# Shaping a Minibinder Interface Against YcfA

The target is the bacterial protein YcfA, or a domain of it: MKSISGKQLCKIVEQKGWVLKRITGSHHIYENPELEQILSIPVHRNQDLKVGTLRALMKIARLSEEDLL

The starting design is a 93-residue minibinder: SLQRIKELLEIMRSLLSPGLKKAYDKKANNVKKVLGKKGFSIDEGFDRVDEVAIVVVDYINELIAAGDKKKRKELEKAYDDFFRASHDFILNQ

Computed backbone of the complex, before any changes:
């Protein structure tokens, strides 16, 4: 699976109903009111996320690989 | 400072369920080890800090599901403080 940047993931989750609530350091903290969960996305300039981190975030965000396209 | 980061790691640890402390301690110890080295890699520093986030966020989401608003707020404050302190420390080394 090809990874994407934290910045790109932020755009995708916003399109899926996640709302940016705050930024702490490099972490962008989202909430989804329908899921009652938070999601913390590390954004390090345009650097791609480690694949393991991306997979963990996709699980919380309910994303498939097709959602990254 | 590194001392402040260590304090925040202990605060977050004190708020975790007993079942999460072992996995947390592994990640927290890696943060202390890497950030304690002179001239550590910025990317390595962020990677170790980001690994702590995964454990803590999983528990925050458990607290949300349990409706424990007080403990959630306490843990989120320490979480936010930890990432601010870590970000500043890593970039200013």

The site on YcfA centers on strands carrying Arg22, Thr24, His27, Ile38 and Ser40. Loops add His44 and Lys50, and a helix contributes Ala56. The binder meets this surface with two helices. Helix 3 runs from target His44 and Lys50 to the strand around Ile38, while helix 4 covers target Ser40 and the stretch from Arg22 to Glu31. All structures and changes in binding described here are computed predictions rather than measurements.

Each step makes one mutation in the current lead, the best design so far, and only a mutation that ranks better is carried forward.

## Helix 4 and the target's strands

The first step, E76I in helix 4, ranks worse than the starting design. Binder Glu76 forms a salt bridge with target Arg22, which the uncharged isoleucine only grazes. The salt bridge from binder Arg72 to target Glu31 also disappears, as does the packing of binder Ile64 and Asp80 against target Gln37 and Arg22, respectively. The cost may reflect this wider loosening as well as the missing charge.

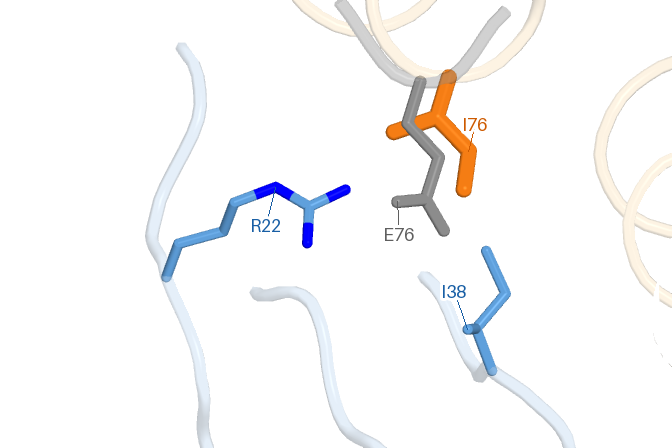
E76I is shown with the old side chain in gray, the new one in orange, and target Arg22 and Ile38 in blue. Dashes in these pictures mark polar contacts in a single prediction; the text follows the consensus of the predictions, so the two can differ.

One turn along, Y79F is predicted to improve binding and joins the current lead. Binder Tyr79 rests against target Ser40 and hydrogen-bonds to it, whereas phenylalanine keeps only the packing. A hydroxyl must shed water to enter an interface, and this hydrogen bond may not repay that cost.

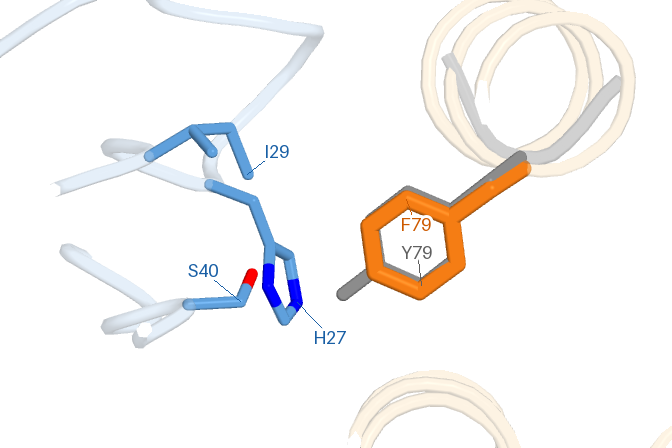
Y79F is shown with target His27, Ile29 and Ser40.

## Helix 3 and the scaffold behind it

With N61T in helix 3, the design is far less likely to bind, by the model. Binder Asn61 lies against target Gln37 and hydrogen-bonds to the backbone of target Ile38. Threonine makes no lasting contact, and the binder sits differently on YcfA. The shorter, branched side chain probably cannot reach the backbone as the amide does.

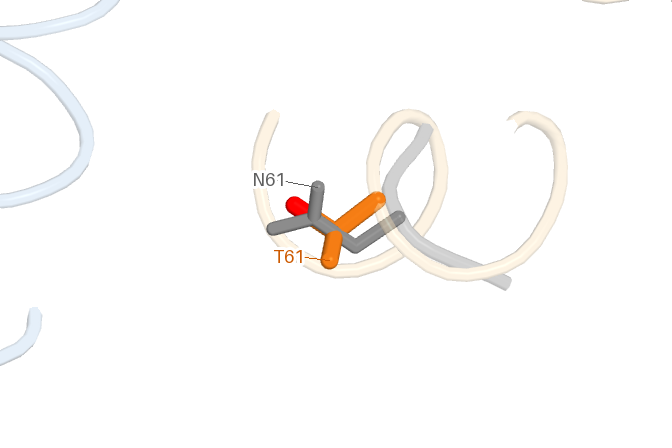
N61T is shown with the old binder laid onto the new pose and no target residue close enough to draw.

F46S, near the start of helix 3, leaves the ranking essentially unchanged, so Phe46 stays. Both phenylalanine and serine touch target His44, which suggests that the large aromatic ring adds little here.

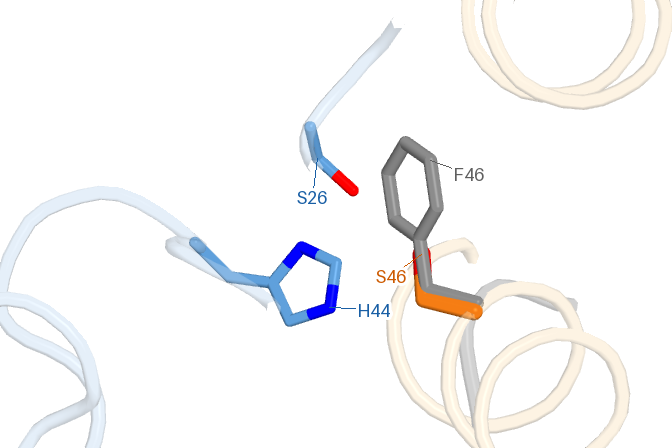
F46S is shown with target Ser26 and His44.

Q3E, in helix 1, is predicted to have little effect on binding. Neither side chain makes a steady contact with YcfA, so the added negative charge has no evident partner on the target.

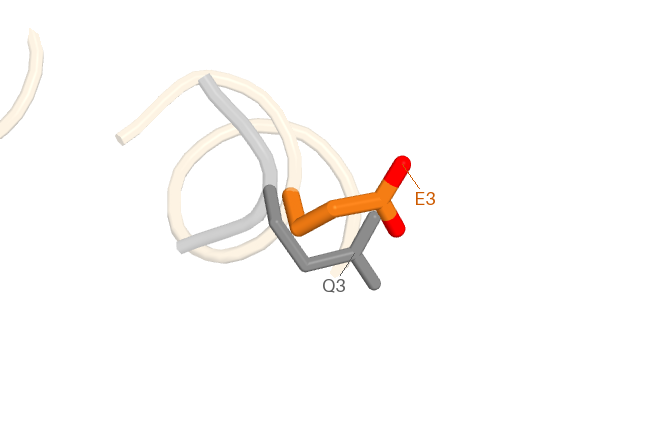
Q3E is shown with no target residue near enough to draw.

Back in helix 3, N61L ranks far worse than the current lead. Leucine is close to asparagine in size, but its side chain cannot hydrogen-bond. The contacts with target Gln37 and Ile38 vanish, and the binder adopts another pose, with Leu61 against target Arg55. Filling the space is apparently no substitute for the amide.

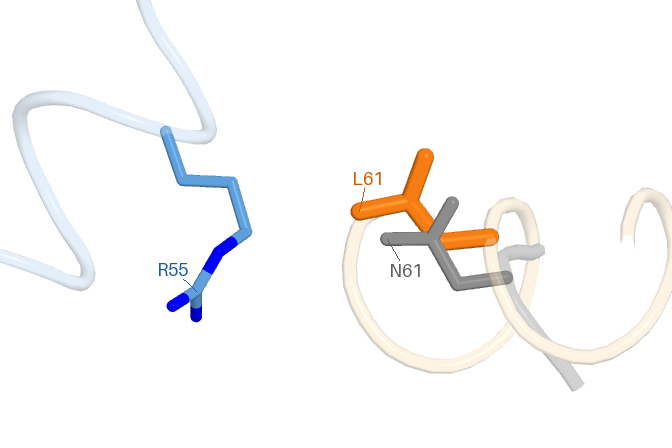
N61L is shown with target Arg55, the old binder laid onto the new pose.

F46Q makes the design more likely to bind, by the model, and is carried forward alongside Y79F. Glutamine keeps the contact with target His44, and the differences appear elsewhere. Binder Asp43 gains a hydrogen bond to target Gln47, binder Ile54 reaches target Leu57, and binder His87 trades its packing against target Ser26 for a hydrogen bond. Since serine brings no gain, removing the ring is unlikely to be the whole explanation. A longer polar side chain may suit this polar loop and let the helices settle differently.

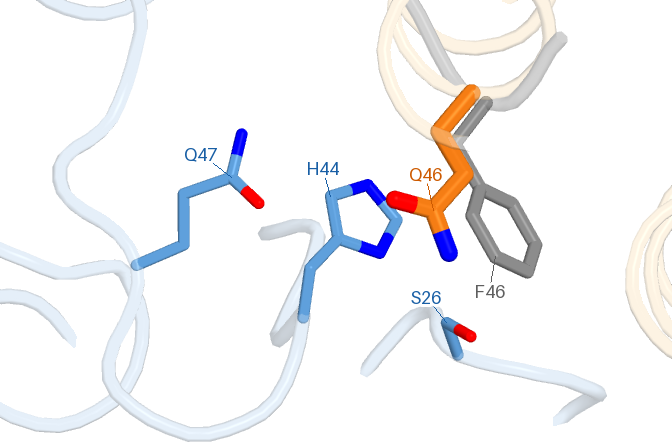
F46Q is shown with target Ser26, His44 and Gln47.

N61F is predicted to impair binding severely. Where binder Asn61 holds target Gln37 and the Ile38 backbone, the phenylalanine variant cannot be placed reliably on YcfA at all. There are no new contacts to interpret, but a bulky ring without an amide is plausibly a poor partner for that backbone.

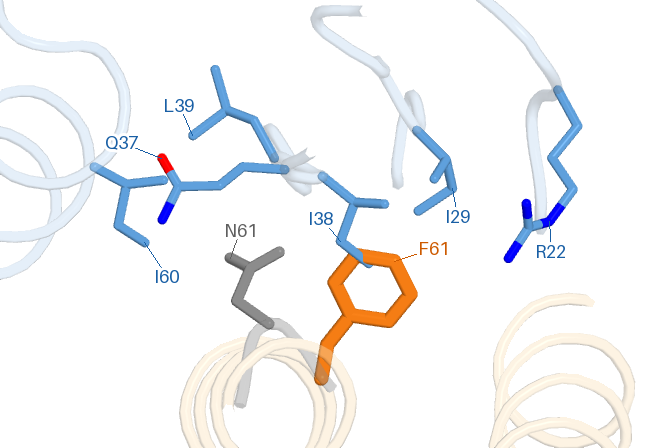
The N61F variant is laid onto the earlier design's pose, with target Arg22, Ile29, Gln37, Ile38, Leu39 and Ile60.

## Around target His27 and the nearby loops

D50A, in helix 3, ranks about level with the current lead. Binder Asp50 hydrogen-bonds to target His27 and His44 and packs against Pro42 and His44. Alanine only brushes target His27, Pro42 and Thr53, and the bond from binder His87 to target Ser26 is also lost. However, binder Gln46 now hydrogen-bonds to target His44, and binder Asp80 gains packing against target Arg22. These gains may offset the losses.

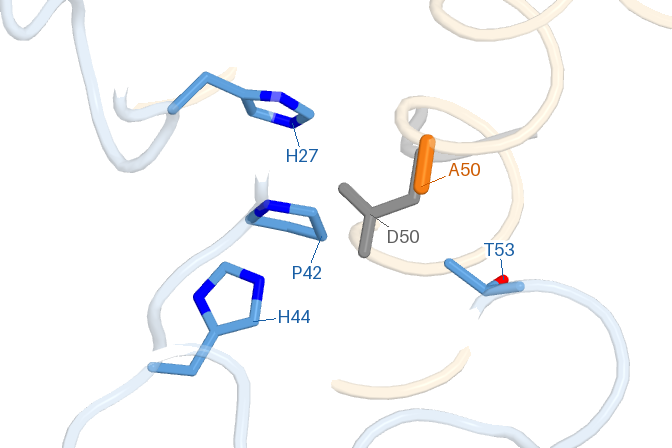
D50A is shown with target His27, Pro42, His44 and Thr53.

At the same position, D50H makes the design far less likely to bind, by the model. Histidine presses against target His27, Pro42 and Thr53 without reproducing the aspartate's hydrogen bonds. As with alanine, binder Asp80 gains packing against target Arg22 and binder His87 loses its bond to target Ser26. The telling difference is that binder Ile54 leaves target Ala56 and Leu57. The larger side chain may be prying helix 3 off this hydrophobic patch.

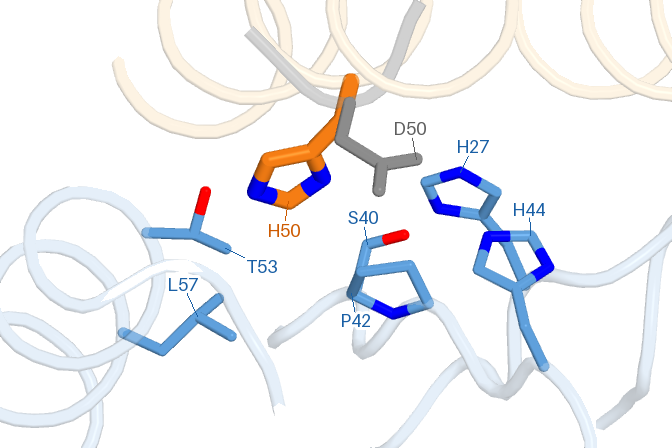
D50H is shown with target His27, Ser40, Pro42, His44, Thr53 and Leu57.

On helix 4, F83L ranks better, and the current lead now carries Y79F, F46Q and F83L. Leucine lies against target Thr24 and His27 just as phenylalanine does, so the contacts do not explain the gain. A smaller, more flexible hydrophobic group may simply fit this surface more easily.

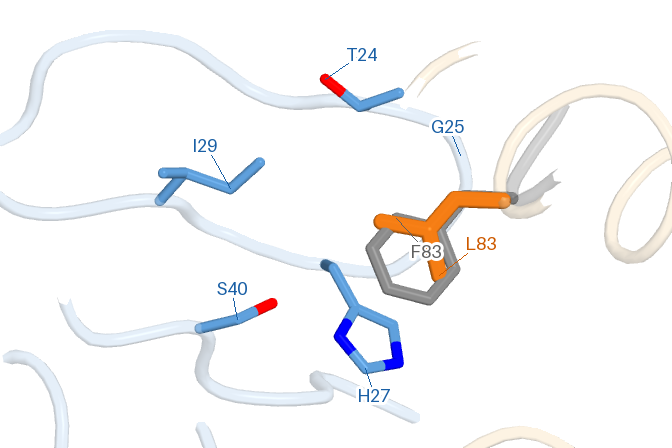
F83L is shown with target Thr24, Gly25, His27, Ile29 and Ser40.

D43T, early in helix 3, leaves predicted binding much as it is. In the current lead, binder Asp43 only skims target Gln47, and threonine does the same. The hydrogen bond seen earlier at this position appears not to be a durable part of the interface.

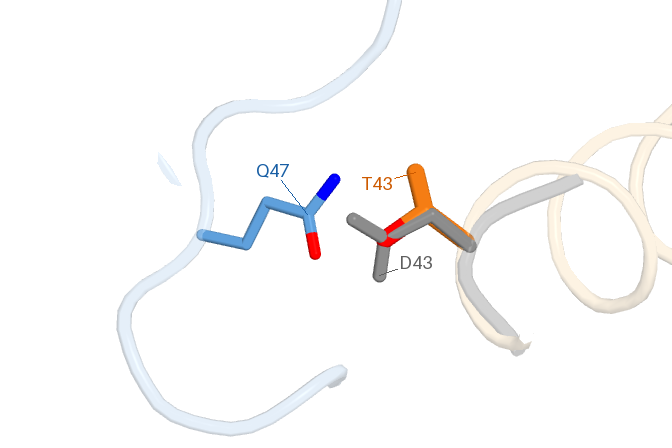
D43T is shown with target Gln47.

A turn further on, D47N ranks about the same as the current lead. Asparagine gives up the salt bridge between binder Asp47 and target Lys50 but still rests against the lysine. The charge pair seems to contribute little, as is common when water can compete for both partners.

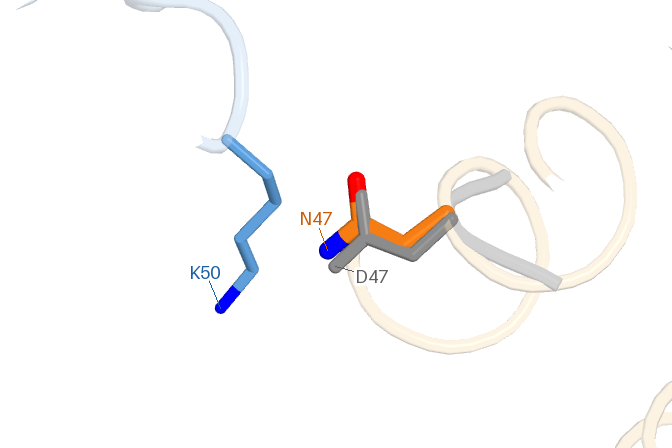
D47N is shown with target Lys50.

D50L is predicted to impair binding. Leucine contacts target Pro42 and Thr53 but cannot make the aspartate's hydrogen bonds to target His27 and His44. Although binder Glu76 regains a salt bridge with target Arg22, binder Ile54 again loses target Ala56 and Leu57. Because alanine is tolerated while histidine and leucine are not, excess bulk is a better explanation than the missing hydrogen bonds alone.

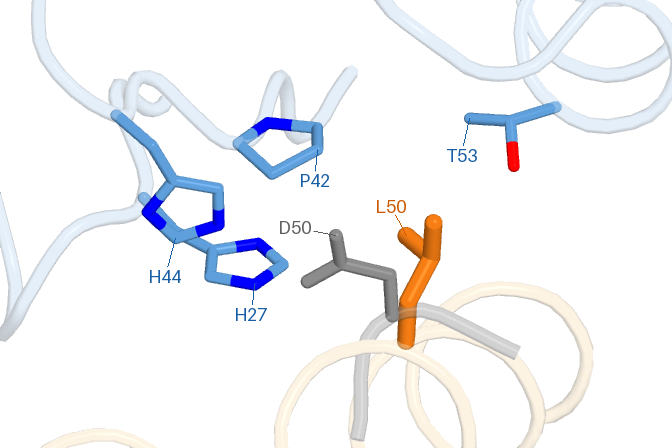
D50L is shown with target His27, Pro42, His44 and Thr53.

With D47W, the design is about as likely to bind as before, by the model. Tryptophan lies against target Lys50 without the aspartate's salt bridge. Binder position 47 appears to have room for a large side chain, unlike position 50 just one turn away.

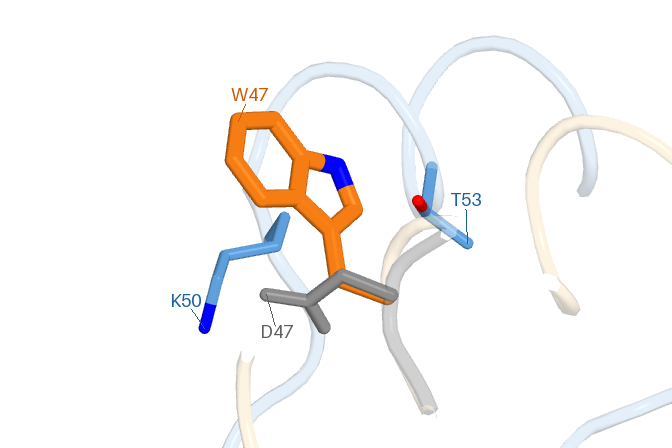
D47W is shown with target Lys50 and Thr53.

## The two ends of the interface

R72V, early in helix 4, makes no appreciable difference to the ranking. The salt bridge from binder Arg72 to target Glu31 disappears, and valine finds no stable contact in its place. This bridge seems dispensable, so its loss is unlikely to account by itself for the earlier cost of E76I.

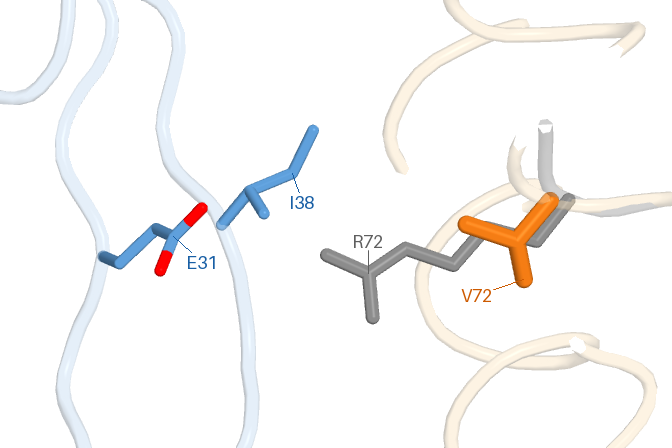
R72V is shown with target Glu31 and Ile38.

At the other end of helix 4, H87T is predicted to be roughly neutral for binding. Threonine keeps the histidine's contact with target Gly25 and adds a hydrogen bond to the backbone of target Ser26. The new bond may do little more than replace one with water.

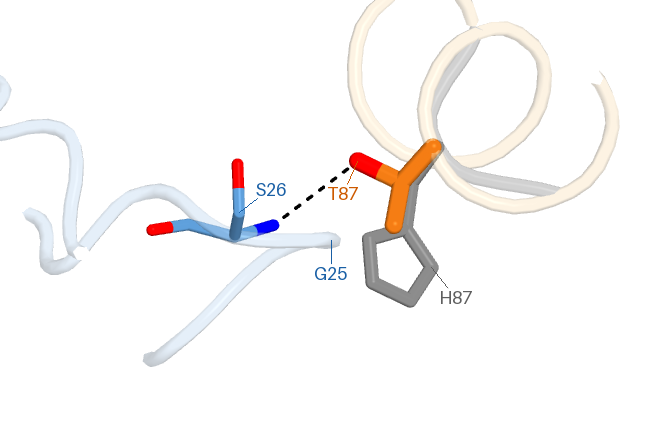
H87T is shown with target Gly25 and Ser26.

In helix 3, N61L, now made in a lead that includes F46Q and F83L, ranks far worse. Leucine removes the amide that bonds to the backbone of target Ile38, and no dependable pose emerges. The gains elsewhere apparently do not relieve the binder's reliance on Asn61.

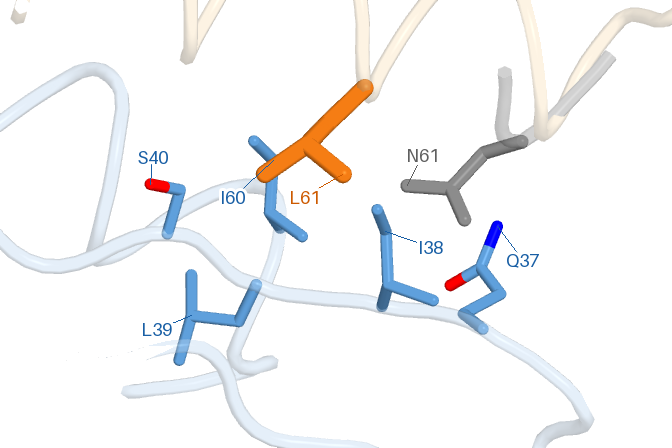
The N61L variant is laid onto the earlier design's pose, with target Gln37, Ile38, Leu39, Ser40 and Ile60.

H87M, in helix 4, ranks on a par with the current lead. Binder His87 touches target Gly25, while methionine touches both Gly25 and Ser26. With histidine, threonine and methionine faring alike, this target loop seems to have little preference for side-chain chemistry.

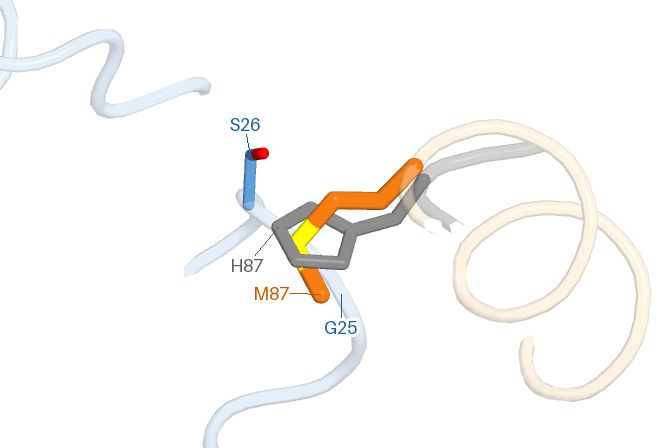
H87M is shown with target Gly25 and Ser26.

## The whole interface

The best design combines F46Q, Y79F and F83L. It ranks far better than the start, and its interface is predicted with confidence.

Its sequence is: SLQRIKELLEIMRSLLSPGLKKAYDKKANNVKKVLGKKGFSIDEGQDRVDEVAIVVVDYINELIAAGDKKKRKELEKAFDDFLRASHDFILNQ

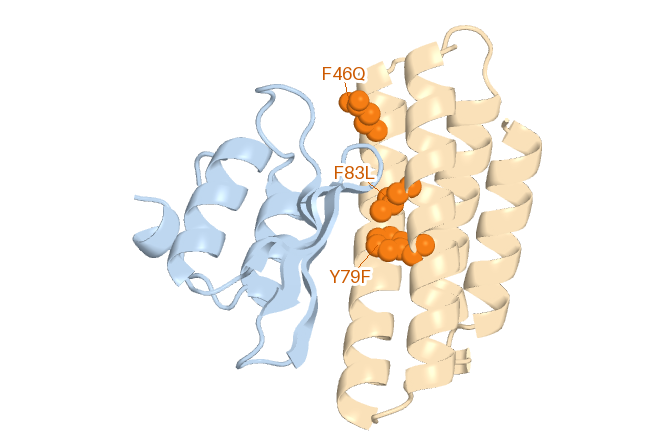
The final complex is shown with the target in pale blue, the binder in pale orange, and the side chains changed by F46Q, Y79F and F83L as orange spheres.

Against YcfA, the predictions most strongly favor keeping binder Asn61, whose amide bonds to the backbone of target Ile38. Threonine, leucine and phenylalanine each alter or unsettle the modelled pose. Along the same helix, binder Val57 and Ile60 cover target Ile38, and binder Ile54 meets target Ala56 and Leu57. These hydrophobic positions are not mutated here, so their value is inferred from the structures, as is that of the salt bridge from binder Asp80 to target Arg22.

On helix 4, the predictions favor nonpolar packing, with binder Phe79 against target Ser40 and binder Leu83 against target Thr24 and His27. They also prefer glutamate to isoleucine at binder position 76, even though its salt bridge comes and goes. Beside target His44, they favor glutamine at binder position 46 and a small residue, aspartate or alanine, at position 50. Binder positions 3, 43, 47, 72 and 87 tolerate the substitutions tried. The changes to avoid, by the model, are replacing Asn61, adding bulk at position 50 and exchanging Glu76 for isoleucine.